# Redesigning a nanobody against UPF0102 protein EYP36_06580

Our target was UPF0102 protein EYP36_06580, from Calditrichota.

Target sequence: MSKTAKQQLGRKGEELAAAFLTKQGHKIISRNFRHGKGELDIVSIDSQVVVVSEVKSYLAPPLGAAEFRVNKQKQKQIIQTTYAFLAEHPNLQGMDVRFDVLIVDFSTYPAQIIRHRAAFWDEEGWG

Starting nanobody, numbered sequentially along the chain: DVQLVESGGGLVQPGGSLRLSCAASESISSDVYMAWYRQGPGEQRELVAVIENDGFIIYADSVKGRFTISRDNAKNMVYLLMSNLRPEDTAVYYCNRLFKNPWGQGTQVTVSS

Here is the predicted structure of the unmutated complex.
């Protein structure tokens, strides 16, 4: 798969994921936030919880639970980037934070979205 | 909008072959992806095959080794060569510019003895 093809798949997947979250009642407050080497795909509010969603897009169905996982290095990067995001949004400080993974599966039309709520947490700093 | 017209479907016996064609009303040379989907009765459309502009191809596991996707950008055509057809391949087949609208009407493939 070419670099351009991967970028197109990822961008379309993030678009569908944001629409899915909106339909589920989330308020989208940021997309593709960057700080240093880190990026947050989607940041939203769900019932007074700050939800950081990592989006993974596929043209073929994921083969198992391992494909839903975010590796520990990426988790740490997401968590650190979330700290930077909250520093820029003082009105969100003190709110609970949840880290979700959204799978966008393009092997059907419409694409199927599978949400793994609370897929990981900050074991060192967030309790 | 780019219009897509699928053709080449029909009634075929198990083990048979068909070649589906998709004619686009405008150039497809800039479309990174072209795809075939199929839809059986009461089902969602499922991806059958995807071909990138650079020739990279993905097949659904259910058709791997039996179906071949190709594209001819000069003629604005996409093809699906189907071999060793099975009753479960019975569906309406659609080509699509992946992530884009509109869809064509599709072409019916029926595999039955």

Every structure and binding outcome here is a computational prediction, and none was measured.

## 1. D31T+V32A+D54E

We began with D31T+V32A+D54E, which was strongly disfavored by the calculation against the starting nanobody, our first reference. In CDR1, V32 had rested against the target's helical A5 and Q8, while binder residues D31 and D54 made little or no contact. Shrinking the valine may have loosened that fit, but the design could not be placed reliably, so we cannot tell which replacement mattered.

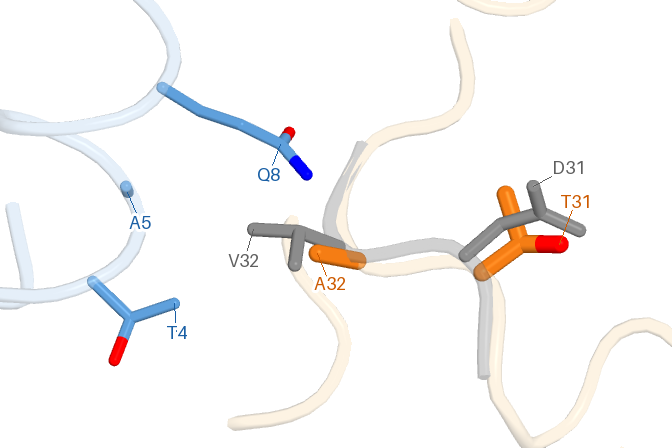
V32A and D31T are laid onto the earlier design's pose near target T4, A5 and Q8, with old side chains gray, new ones orange and target residues blue. The close-ups each come from a single predicted structure, whose polar contacts are dashed; the text counts only contacts that most of the models share.

## 2. Y33G+D54Q+I58V

Y33G+D54Q+I58V was predicted to bind far worse. The binder's Y33 had hydrogen-bonded to the backbone of target A5 and, along with I58 in CDR2, leaned on target L59. Glycine removed the whole side chain at 33 and valine shortened the one at 58, plausibly hollowing out the interface, although again there was no trustworthy pose to inspect.

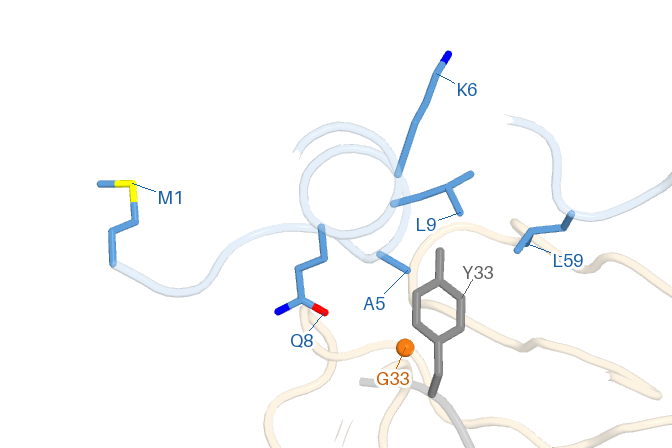
Y33G is shown with target residues including A5, Q8 and L59.

## 3. F56W+K100E

F56W+K100E was favored by the calculation and became the reference. In CDR2, tryptophan lay against target M1, as phenylalanine had. In CDR3, K100 had lacked a steady partner, whereas glutamate formed a salt bridge with target K12, despite the target's negative E15 nearby. Binder L98 also reached target L59, while binder Y33 let go of it. Charge pairing is a tempting explanation, but the two replacements arrived together.

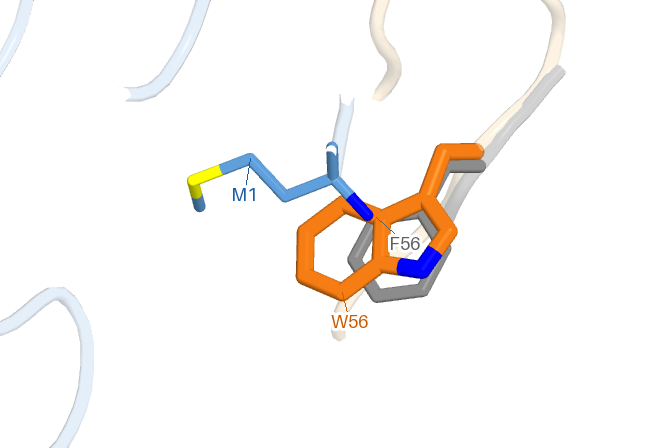
F56W is shown beside target M1.

## 4. I58F

I58F was predicted to bind better, and it too was carried forward. Isoleucine had touched only L59 in a target loop, while the broader ring covered both L59 and A60, and the binder's framework L47 joined in on L59. The salt bridge from binder E100 disappeared, so better hydrophobic coverage seems the likelier source of the gain.

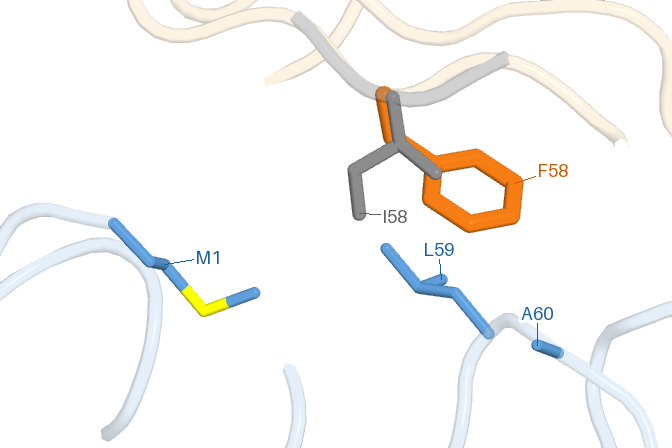
I58F is shown with target M1, L59 and A60.

## 5. F58S

The calculation disfavored F58S. Small, polar serine found no steady contact where the ring had covered target L59 and A60, and binder L47 slipped off L59 as well. Notice that the bridge from binder E100 to target K12 returned, apparently without making up for the lost nonpolar surface.

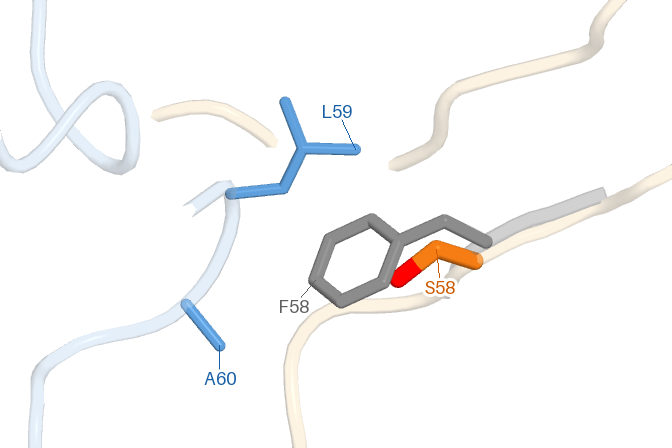
F58S is shown beside target L59 and A60.

## 6. D54N+E100N

D54N+E100N was predicted to bind worse. Binder position 54 only grazed target S2 before and after, and position 100 did the same with target K12. Removing negative charge near that lysine may have cost something, as may the loss of binder L98's contact with target L59, but such faint contacts do not settle the cause.

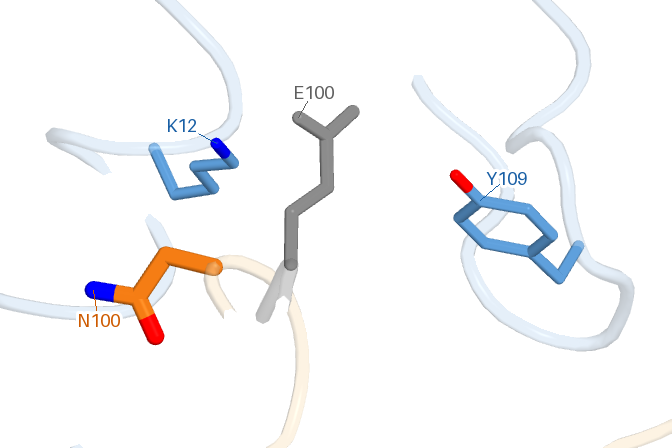
E100N is shown with target K12 and Y109.

## 7. Y33M+E52Q+L98F

Next came Y33M+E52Q+L98F, which the calculation favored, making it the new reference. Let's take the binder's positions in turn. M33 gave up tyrosine's hydrogen bond but lay along A5, Q8 and L9 of the target helix. Q52 traded glutamate's hydrogen bonds with target S2 for one with Q8, and touched T4.

In CDR3, leucine had reached only target L59, whereas F98 spanned L9, K12, L59 and F106. A flexible methionine and a broad ring plausibly suited this largely nonpolar surface, though no single replacement can take the credit.

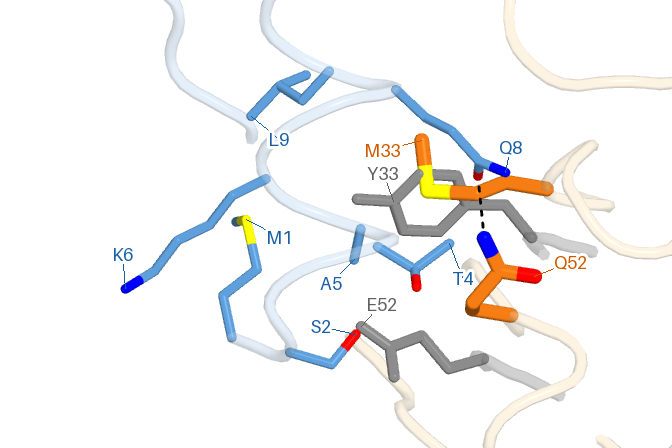
E52Q and Y33M are shown with target residues including S2, T4, A5, Q8 and L9.

## 8. D31F+F58I

D31F+F58I was predicted to bind far worse than that reference. The backbone of binder D31 had by now formed a hydrogen bond to target Q8, and phenylalanine there kept no steady contact. Binder I58 still met target L59, but neighboring binder W56 lost target S2 and A5. The design seems to have loosened in both CDR1 and CDR2.

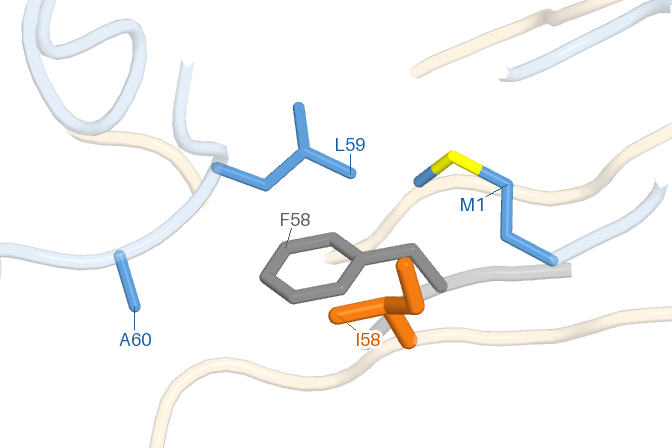
F58I is shown with target M1, L59 and A60.

## 9. F58L

F58L was disfavored by the calculation. Leucine kept the contact with target L59, and the only loss elsewhere was between binder Q52 and target T4. These contacts explain little, but the result suggests that a flat ring fitted here better than a branched hydrophobic chain.

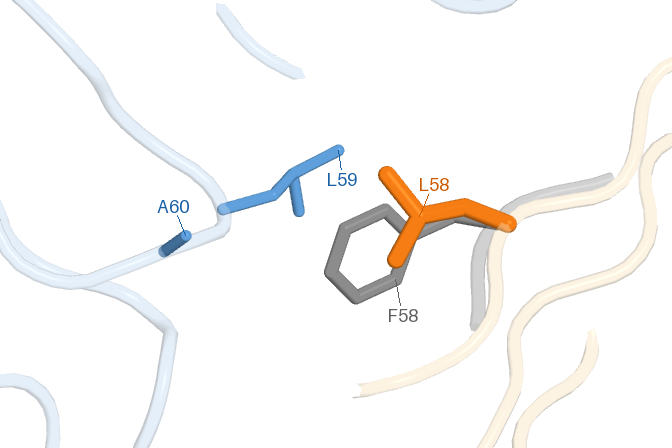
F58L is shown beside target L59 and A60.

## 10. W56N

With W56N, the nanobody was predicted to bind worse. Its tryptophan had stretched across target M1, S2, A5 and L59, whereas asparagine merely brushed A5. A short, polar amide presumably could not cover the patch between the target's first residues and its L59 loop.

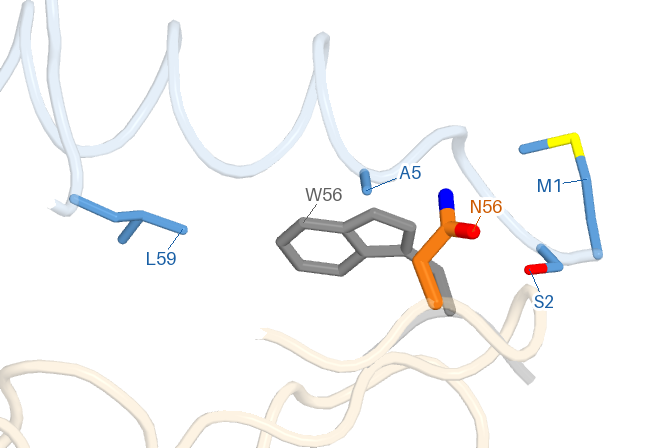
W56N is shown with target M1, S2, A5 and L59.

## 11. F99A

F99A left predicted binding about the same, and the reference kept its phenylalanine. You might find that surprising, because this CDR3 residue had contacted target K12, F106, T108, Y109 and A111, and alanine retained only F106. Binder Y37 picked up target Y109, perhaps compensating in part. Even so, a residue with many neighbors need not contribute much.

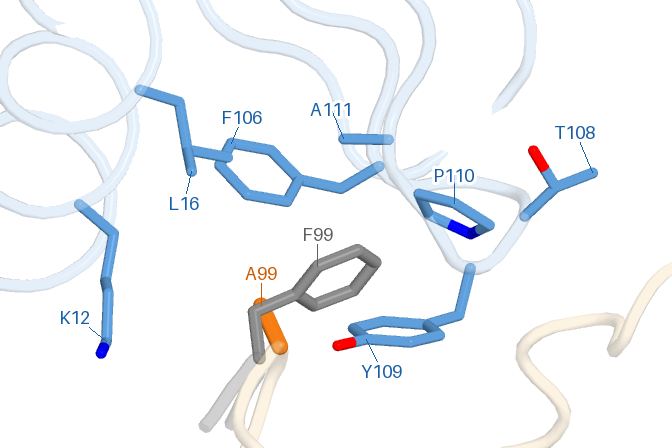
F99A is shown with target residues including K12, F106, T108, Y109 and A111.

## 12. D31Q+W56L

The calculation disfavored D31Q+W56L. Binder position 31 kept its hydrogen bond to target Q8, which makes sense for a bond made through the backbone. Leucine at 56 held target M1 and A5 but lost S2 and L59. That shorter reach is the likelier cause, although it was not tested alone.

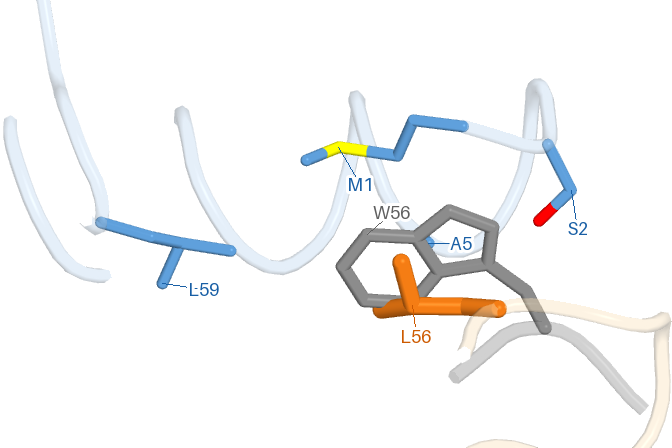
W56L is shown with target M1, S2, A5 and L59.

## 13. F58I+F98I+F99L

F58I+F98I+F99L was strongly disfavored by the calculation. Here three binder rings became branched chains: I58 scarcely reached target L59, I98 kept only target F106, and L99 lost target K12 and T108. Since alanine had been tolerated at 99, suspicion falls mainly on positions 58 and 98.

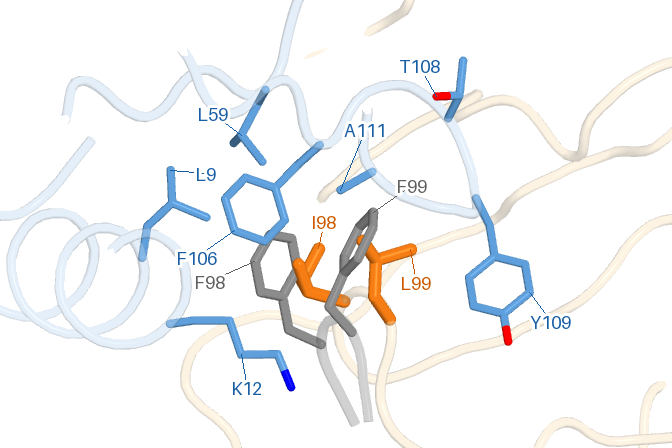
F99L and F98I are shown with target residues including L9, K12, L59, F106 and Y109.

## 14. D31N+W56S+E100Q

D31N+W56S+E100Q was predicted to bind far worse. On the binder, N31 lost the backbone hydrogen bond to target Q8, S56 exchanged broad coverage for a hydrogen bond to target S2, and neutral Q100 could not keep the reference's salt bridge to target K12. Those losses may well have added up.

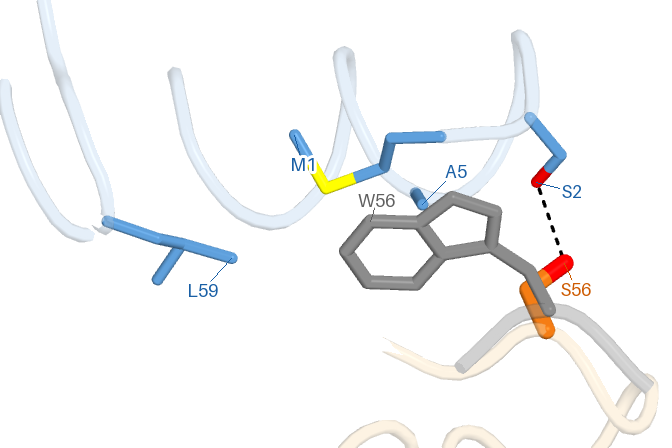
W56S is shown with target M1, S2, A5 and L59.

## 15. W56F+N101G

W56F+N101G was neither favored nor disfavored by the calculation, so the reference stood. Phenylalanine still spanned target M1, A5 and L59, supporting the idea that either ring could serve at 56. Glycine in CDR3 gave up asparagine's hydrogen bond to target Y109, with no evident cost in this pairing.

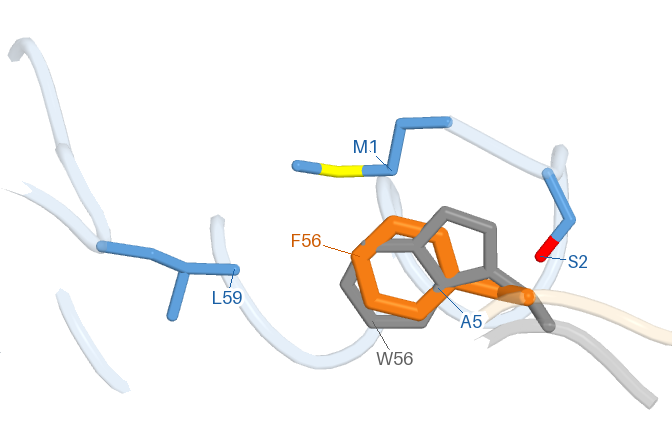
W56F is shown with target M1, S2, A5 and L59.

## 16. D54V

D54V was predicted to bind about as well as the reference and was not carried forward. Valine removed a hydrogen bond from CDR2 to target S2 and found no steady contact of its own. That bond was apparently worth little, perhaps because water could satisfy both partners equally well.

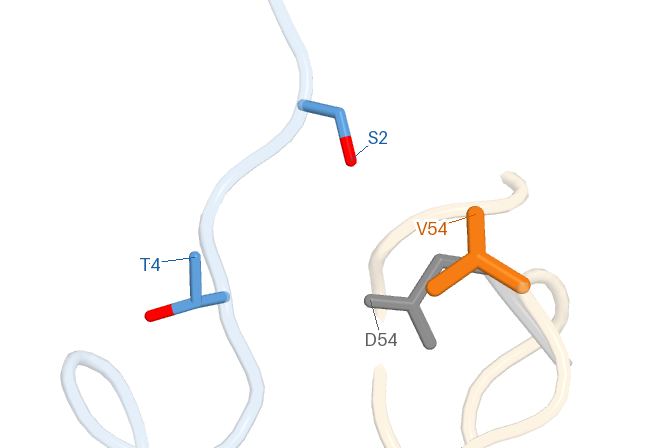
D54V is shown beside target S2 and T4.

## 17. F58I

F58I, this time alone, was disfavored by the calculation. Isoleucine still touched target L59 and no other contact changed, so the contacts offer no explanation. The result did mirror design 4, again pointing to a preference for the ring.

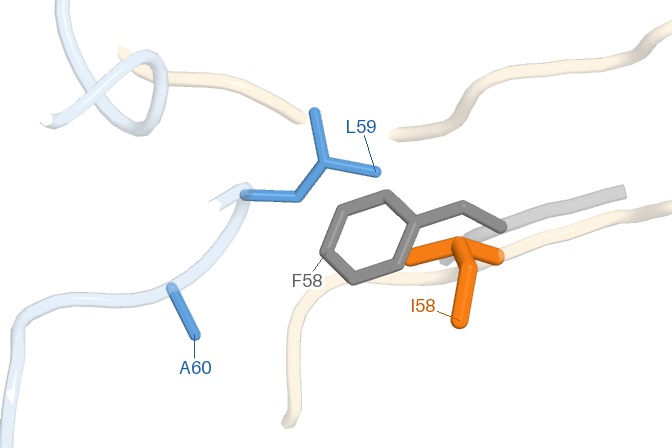
F58I is shown beside target L59 and A60.

## What the predictions favored

The best overall was design 7, which carried Y33M+E52Q+F56W+I58F+L98F+K100E. It had a confidently modelled interface and was predicted to bind far better than the starting nanobody.

Final sequence: DVQLVESGGGLVQPGGSLRLSCAASESISSDVMMAWYRQGPGEQRELVAVIQNDGWIFYADSVKGRFTISRDNAKNMVYLLMSNLRPEDTAVYYCNRFFENPWGQGTQVTVSS

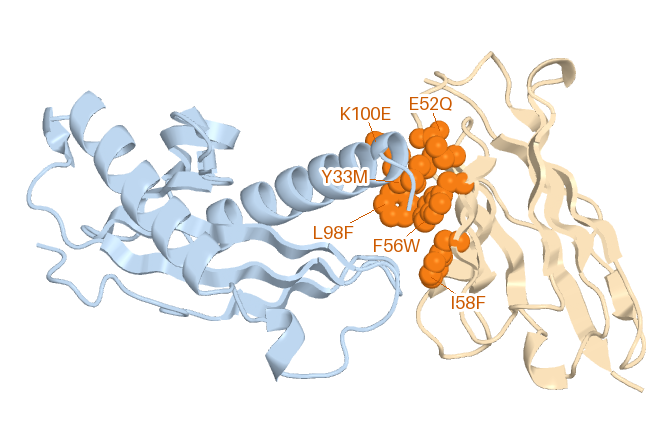
The final complex is shown with the target pale blue, the binder pale orange and the side chains that differ from the start as orange spheres.

So what did this target want? Most clearly, the predictions favored aromatic side chains in CDR2: phenylalanine at binder position 58 against target L59, and tryptophan or phenylalanine at 56 across target M1, A5 and L59. As a group, they also favored binder M33 along the target helix, Q52 hydrogen-bonding to target Q8, and F98 linking that helix to target L59 and F106. Glutamate at binder position 100 appeared to suit target K12, though it was never changed alone. The binder's framework R45 and L47 made backbone hydrogen bonds to target Y109 and S107, but their importance went untested.

The predictions tolerated valine at binder position 54, alanine at 99 and, alongside W56F, glycine at 101. They disfavored small polar or branched aliphatic side chains in place of the rings at 56 and 58, as well as the combinations that included V32A, Y33G or F98I, replaced D31 or neutralized E100.